# Shaping a minibinder against a thioesterase superfamily protein

The target was a thioesterase superfamily protein from Lentisphaerota: MDFYTLVRPEHLNHYGYLFGGCMLKWVDEYAYIAALREFPSCRLVTRAMDAASFTQSVNNGALLRFRVCRIHLGRTSATYRVTVVARDFQANDVYPVFEISVTMVSISADGKKSPLPEPIVTGDGSDCD

The starting design was a 65-residue minibinder: SSSYGVFARNRGPGKVFANVFVIDDDGELHVKEYEFDDKKNLSDKEAMAKGEKLAKKYYKEVMSQ

The site on the target included a helical stretch (G20, G21, L24, K25, D28), strand residues (V45 to M49, F98, I100) and loops around Y15 and F54. The binder faced it mainly with three strands. Structures and effects on binding alike came from a structure prediction model, so they are presumably sensible estimates, but none was measured.

Each mutant of the binder was built on and compared with the best design so far, called the incumbent.

## 1. R9L

R9, on the binder's first strand, had no consistent contact with the target. Leucine was predicted to improve binding and was kept.

L9 only grazed target S53, F54 and T55, while binder S1 gained contact with target D50. A nonpolar side chain may have suited the neighborhood of the F54 ring better than a charged one.

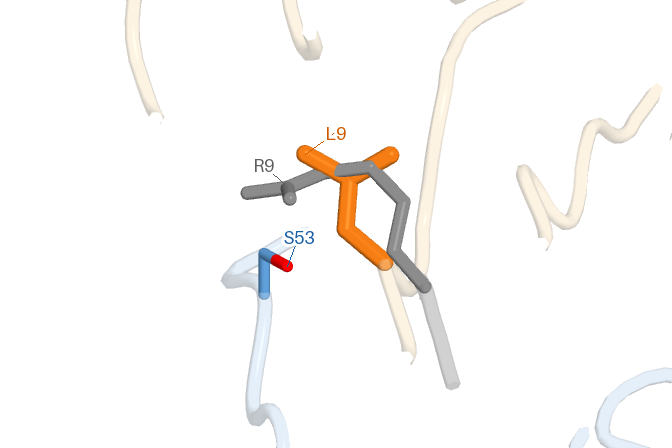
R9L near target S53, with the old side chain in gray, the new one in orange and the target in blue. Throughout, dashed lines are the polar contacts of just the one model drawn; the description keeps to bonds found in a majority of the models.

## 2. F7G

F7, also on the first strand, rested against target G20, L24 and F98. The glycine mutant outperformed the incumbent in silico and replaced it.

G7 made only faint contacts, but new hydrogen bonds joined binder S3 to the target R47 backbone and the binder L9 backbone to target T55. Binder S1, S2 and F21 lost contacts. Removing the ring probably let the strand settle differently along the target.

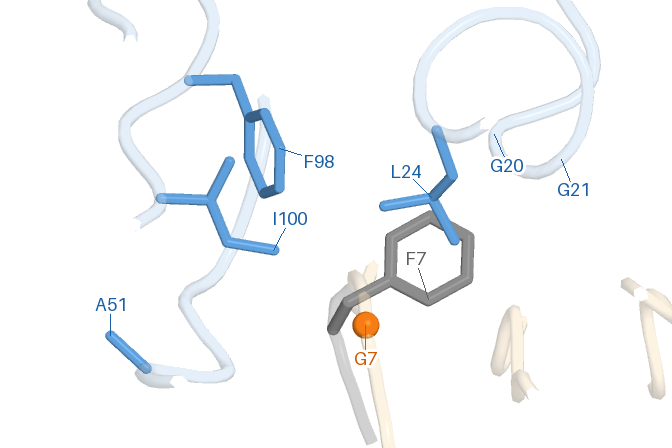
F7G with target G20, G21, L24, A51, F98 and I100.

## 3. L9F

Binder L9 now lay against target F54 and formed backbone hydrogen bonds with S53 and T55. Phenylalanine ranked lower, so leucine stayed.

F9 kept the contacts with target F54 and T55 but not the S53 bond, and binder N10 lost its bond to the T55 backbone. The larger ring may have nudged the strand out of place.

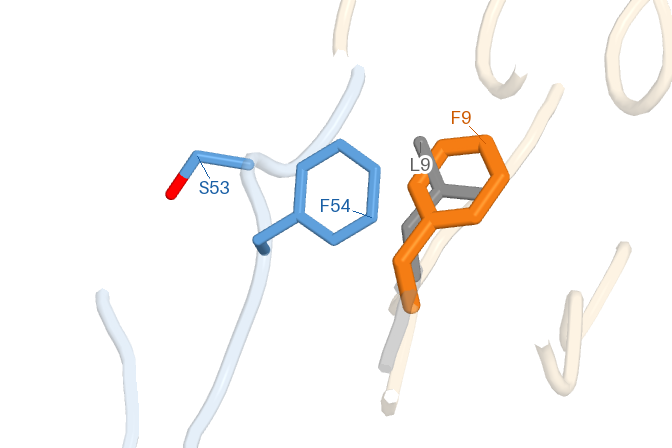
L9F beside target S53 and F54.

## 4. L9M and E33N

Binder L9 adjoined target S53 to T55, while E33, on the third strand, leaned on target F19. Predicted binding was much weaker, and the pair was dropped.

M9 lacked the bond to target S53, and binder N10 lost its bonds to target T55. N33 still touched target F19 and bonded to the G21 backbone. Either leucine's shape or glutamate's charge and reach could have been missed.

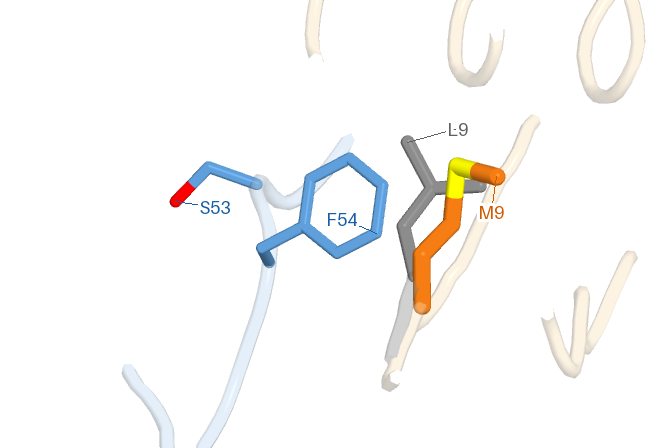
L9M beside target S53 and F54.

## 5. F21V and E35M

F21, on the binder's second strand, contacted target M49, and E35, on the third, hydrogen-bonded to target Y15. The double mutant ranked far below the incumbent.

V21 merely brushed target L24, as M35 did target Y15. Losing both nonpolar packing and a hydrogen bond plausibly explained the drop, though their shares could not be separated.

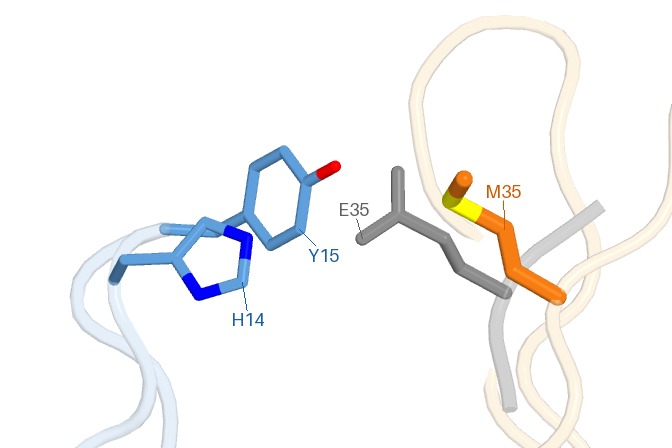
E35M with target H14 and Y15.

## 6. A8H and N10T

On the binder's first strand, A8 touched target F98, and N10 hydrogen-bonded to target T55 and S57. Together the mutations were predicted to be deleterious, and neither was kept.

H8 reached target G20, M23 and F98 and bonded to T55, but T10 only rested against target S57. Binder L9 also lost backbone bonds. The added packing apparently did not repay the lost hydrogen bonds.

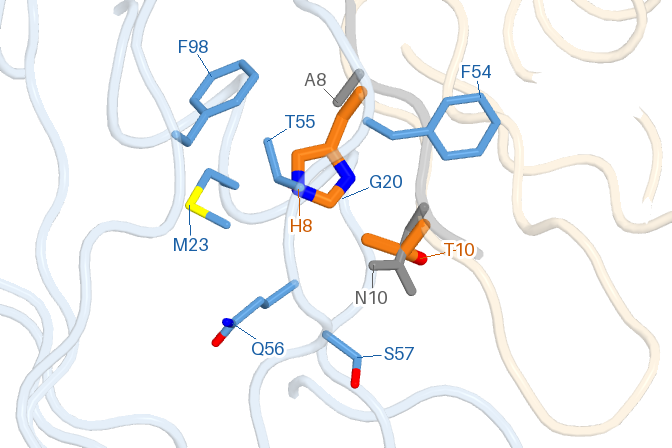
A8H and N10T with target G20, M23, T55, S57 and F98.

## 7. G12I and F17L

G12, on the binder's first strand, had no lasting target contact, while F17, on the second, sat against target Y15. Predicted binding was much stronger, and this mutant became the incumbent.

I12 packed against target Y15 and Y17, and L17 preserved the Y15 contact. Covering the tyrosine rings with a branched nonpolar side chain was a likely benefit, although neither mutation was tested alone.

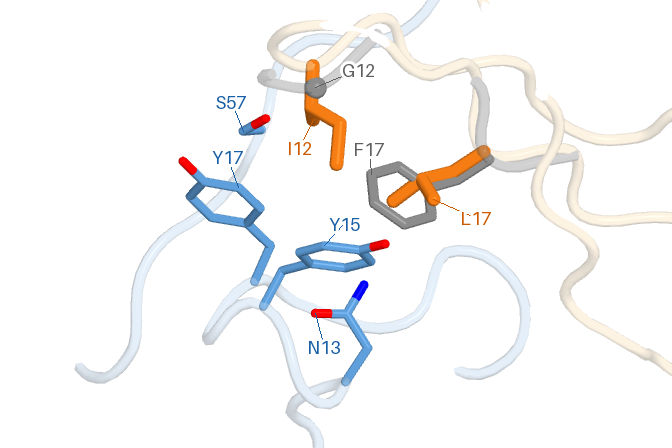
G12I and F17L with target N13, Y15, Y17 and S57.

## 8. L29Y and E33N

On the binder's third strand, L29 contacted target K25, D28 and M49. Binder E33 touched target F19 and now also hydrogen-bonded to N13. The mutant underperformed severely in silico and was discarded.

It could not be placed reliably on the target, so no new contacts could be read. Crowding at position 29, a lost polar interaction at 33, or both may have been responsible.

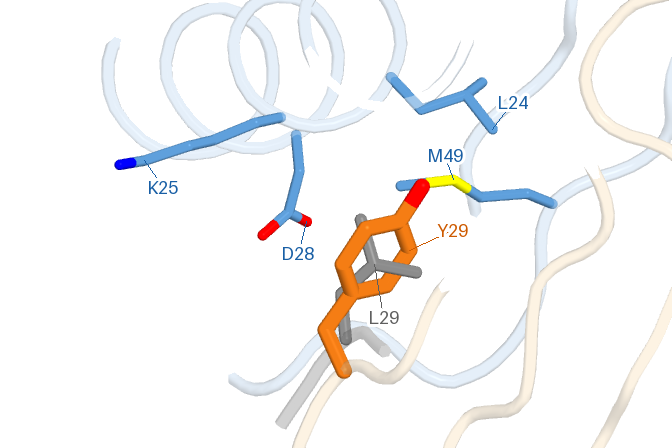
L29Y with target L24, K25, D28 and M49.

## 9. E33G

This mutation removed the binder side chain that met target N13 and F19. It was predicted to impair binding greatly, and E33 stayed.

No dependable binding arrangement emerged. Glycine could supply neither the side-chain hydrogen bond nor the packing, and it may also have loosened the strand.

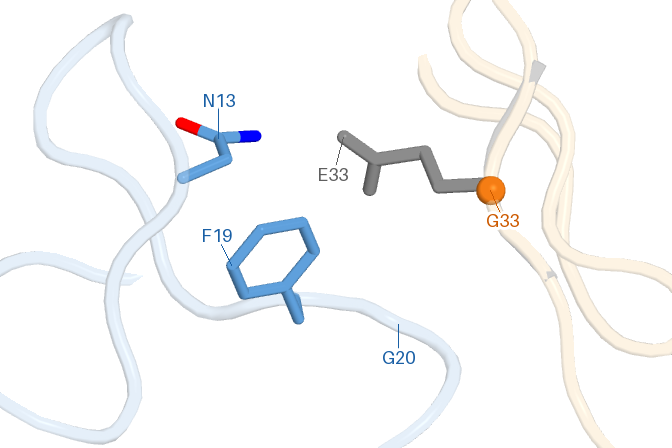
E33G, overlaid on the incumbent's pose, with target N13, F19 and G20.

## 10. E33R

Here the glutamate beside target N13 and F19 gave way to a longer, positively charged residue. The mutant ranked far lower and was set aside.

Its position on the target was again uncertain. Length and polarity alone seemed insufficient, perhaps because arginine's side chain donates hydrogen bonds where glutamate's accepts them.

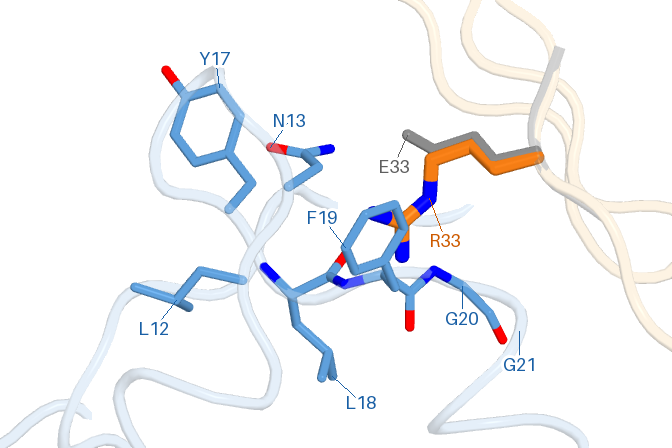
E33R, overlaid on the incumbent's pose, with target residues including N13, Y17 and F19.

## 11. L9R and N19E

Binder L9 contacted target F54 and T55. N19, on the second strand, hydrogen-bonded to the backbone of target G20 and G21. The pair was predicted to be strongly deleterious and was not retained.

R9 kept leucine's contacts and added a bond to the target A52 backbone. E19 lost the bond to target G20, and binder S3 and N10 lost bonds to the target backbone. Arginine had already ranked below leucine, and glutamate's side chain lacks asparagine's hydrogen-bond donor, so both changes may have contributed.

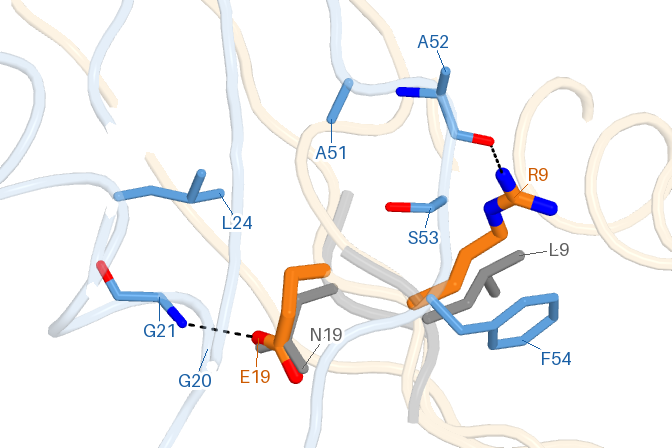
L9R and N19E with target G20, G21, A52, S53 and F54.

## 12. E33L

Leucine put a nonpolar side chain where binder E33 had met target N13 and F19. Predicted binding fell sharply, leaving the incumbent in place.

The model found no trustworthy placement. With glycine, arginine and leucine all disfavored, the position appeared to need glutamate's combination of reach, charge and hydrogen bonding.

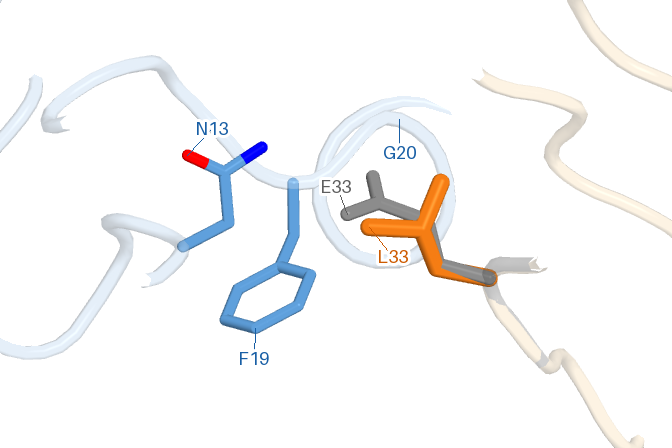
E33L, overlaid on the incumbent's pose, with target N13, F19 and G20.

## 13. L29A

Binder L29 nestled among target K25, D28 and M49. Shortened to alanine, it underperformed in silico, and leucine was retained.

A29 offered only a backbone hydrogen bond to target K25, and binder I23 lost contact with target A48. A methyl group was probably too small to fill the space.

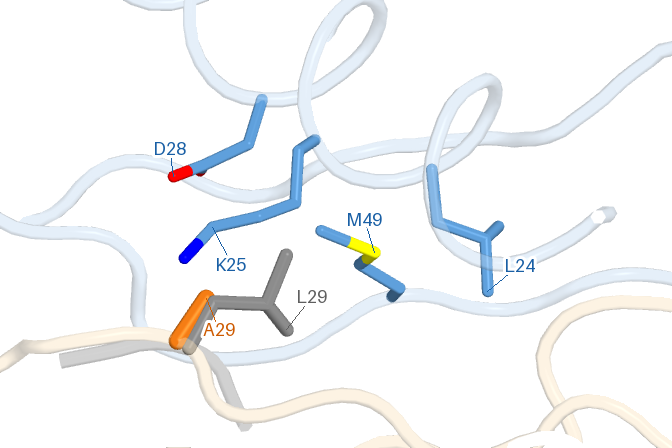
L29A with target L24, K25, D28 and M49.

## 14. G7I

Binder G7 lay just within reach of target L24, A51, F98 and I100. Isoleucine ranked far lower and was rejected.

I7 packed against target L24, but binder S3, L9 and N10 lost hydrogen bonds to target R47, T55 and S57, respectively, despite some gains elsewhere. Like phenylalanine, isoleucine seemed to gain local contact at the expense of the whole strand's fit.

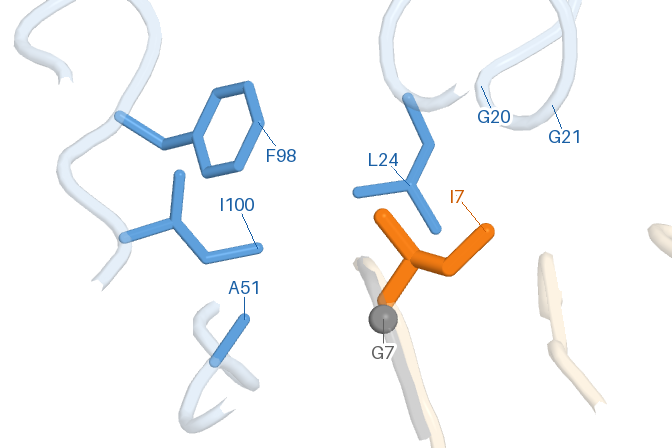
G7I with target G20, G21, L24, A51, F98 and I100.

## 15. D26N

D26, in a binder loop, made only glancing contact with target V45. The mutation was predicted to be neutral, and the incumbent stood.

N26 skimmed the same valine, suggesting that the negative charge mattered little here.

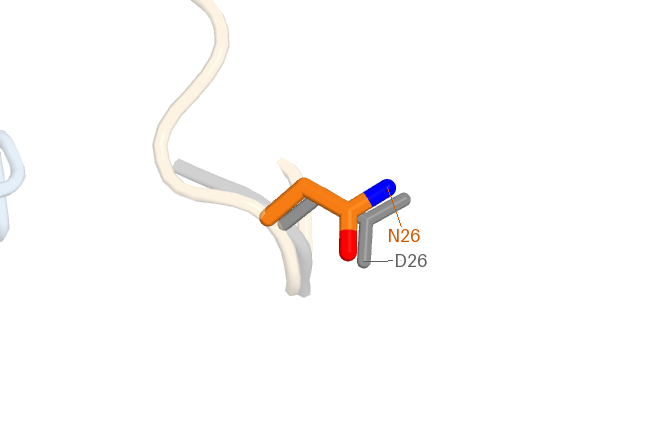
D26N, with no target residue near enough to draw.

## 16. L29Y

Tyrosine, this time alone, replaced the binder leucine beside target K25, D28 and M49. It was predicted to impair binding severely and was not kept.

Y29 held those contacts and added target L24, but binder V31 lost that same residue and binder I23 lost target A48. The ring likely displaced its neighbors. Taken with alanine, this pointed to a space suited to a medium-sized side chain.

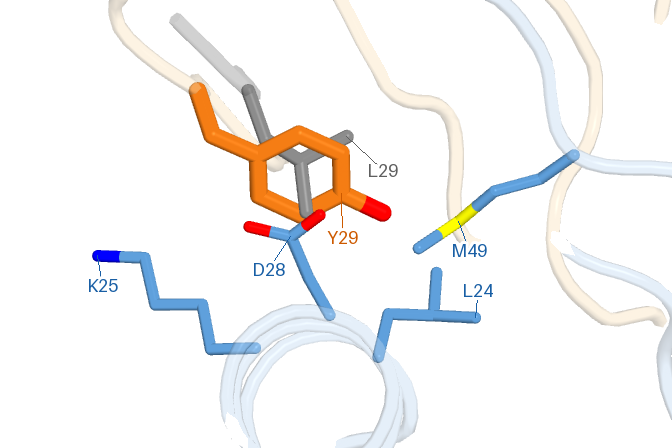
L29Y among target L24, K25, D28 and M49.

## 17. N19A and D44I

Binder N19 bonded to the backbone of target G20 and G21, while D44, in the binder's helix, touched target F54. Predicted binding was weaker, so neither mutation was carried forward.

A19 still touched target G20 but made no hydrogen bonds, and I44 contacted target S53 and F54. The lost bonds may have outweighed the extra packing, though the mutations were not separated.

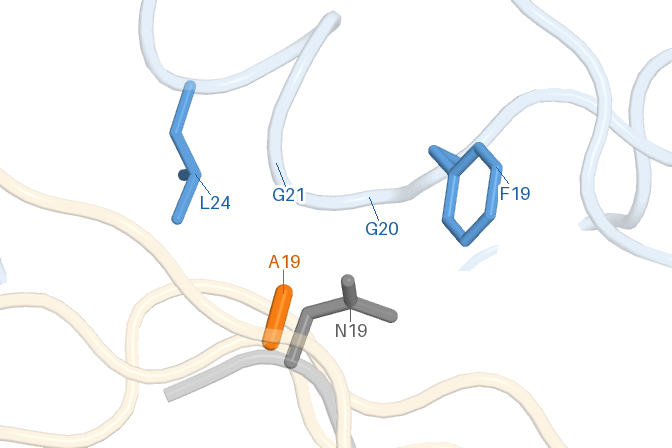
N19A with target F19, G20, G21 and L24.

## 18. D26G

Glycine removed the binder loop side chain on the fringe of target V45. The mutant ranked about level with the incumbent, which was retained.

G26 remained in marginal contact with that valine. As with asparagine, the side chain appeared to contribute little.

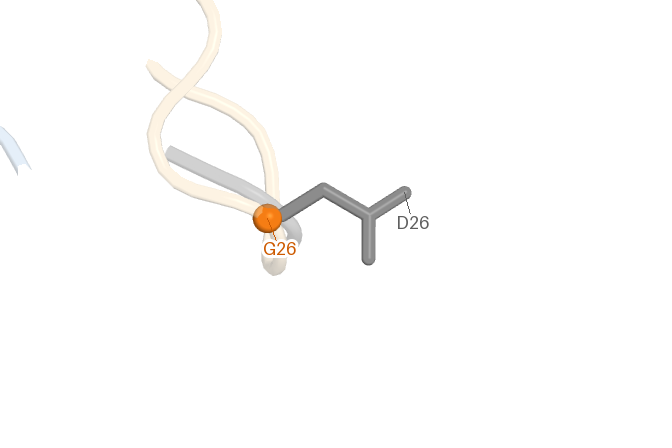
D26G, with no target residue within drawing range.

## The resulting design

The best design was mutant 7, carrying F7G, R9L, G12I and F17L: SSSYGVGALNRIPGKVLANVFVIDDDGELHVKEYEFDDKKNLSDKEAMAKGEKLAKKYYKEVMSQ

It ranked far higher than the start, and its interface was predicted with confidence.

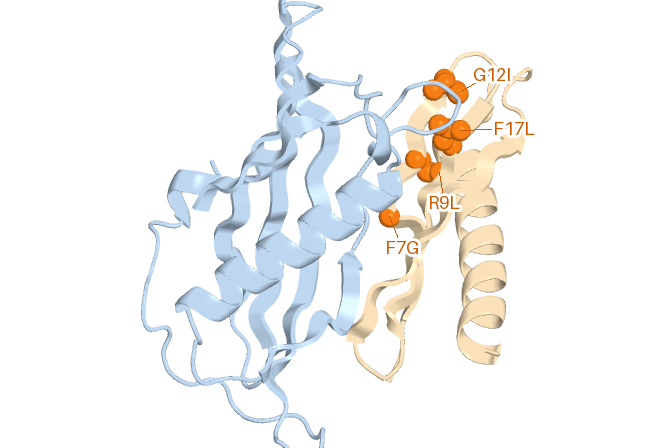
The whole final complex, with the target in pale blue, the binder in pale orange and side chains that differ from the start as orange spheres.

## What this target wanted from a binder

The predictions favored a first binder strand that hydrogen-bonded along the target, through S3 to target R47 and through L9 and N10 to the target's T55 to S57 loop. They preferred glycine at binder position 7 and leucine at 9, beside target F54. Nonpolar I12 and L17 were favored as a pair at the target's Y15 and Y17 patch.

On the binder's third strand, they favored leucine at 29 and glutamate at 33, the latter facing target N13 and F19. Paired mutations gave less direct support for binder N19 against the target's helical glycines, F21 against target M49 and E35 against target Y15. Binder position 26 tolerated both replacements.

The predictions argued against bulk at binder position 7, arginine or phenylalanine at 9, a much smaller or larger residue at 29, and replacing E33. Extra local packing tended to rank lower when it cost hydrogen bonds or neighboring contacts.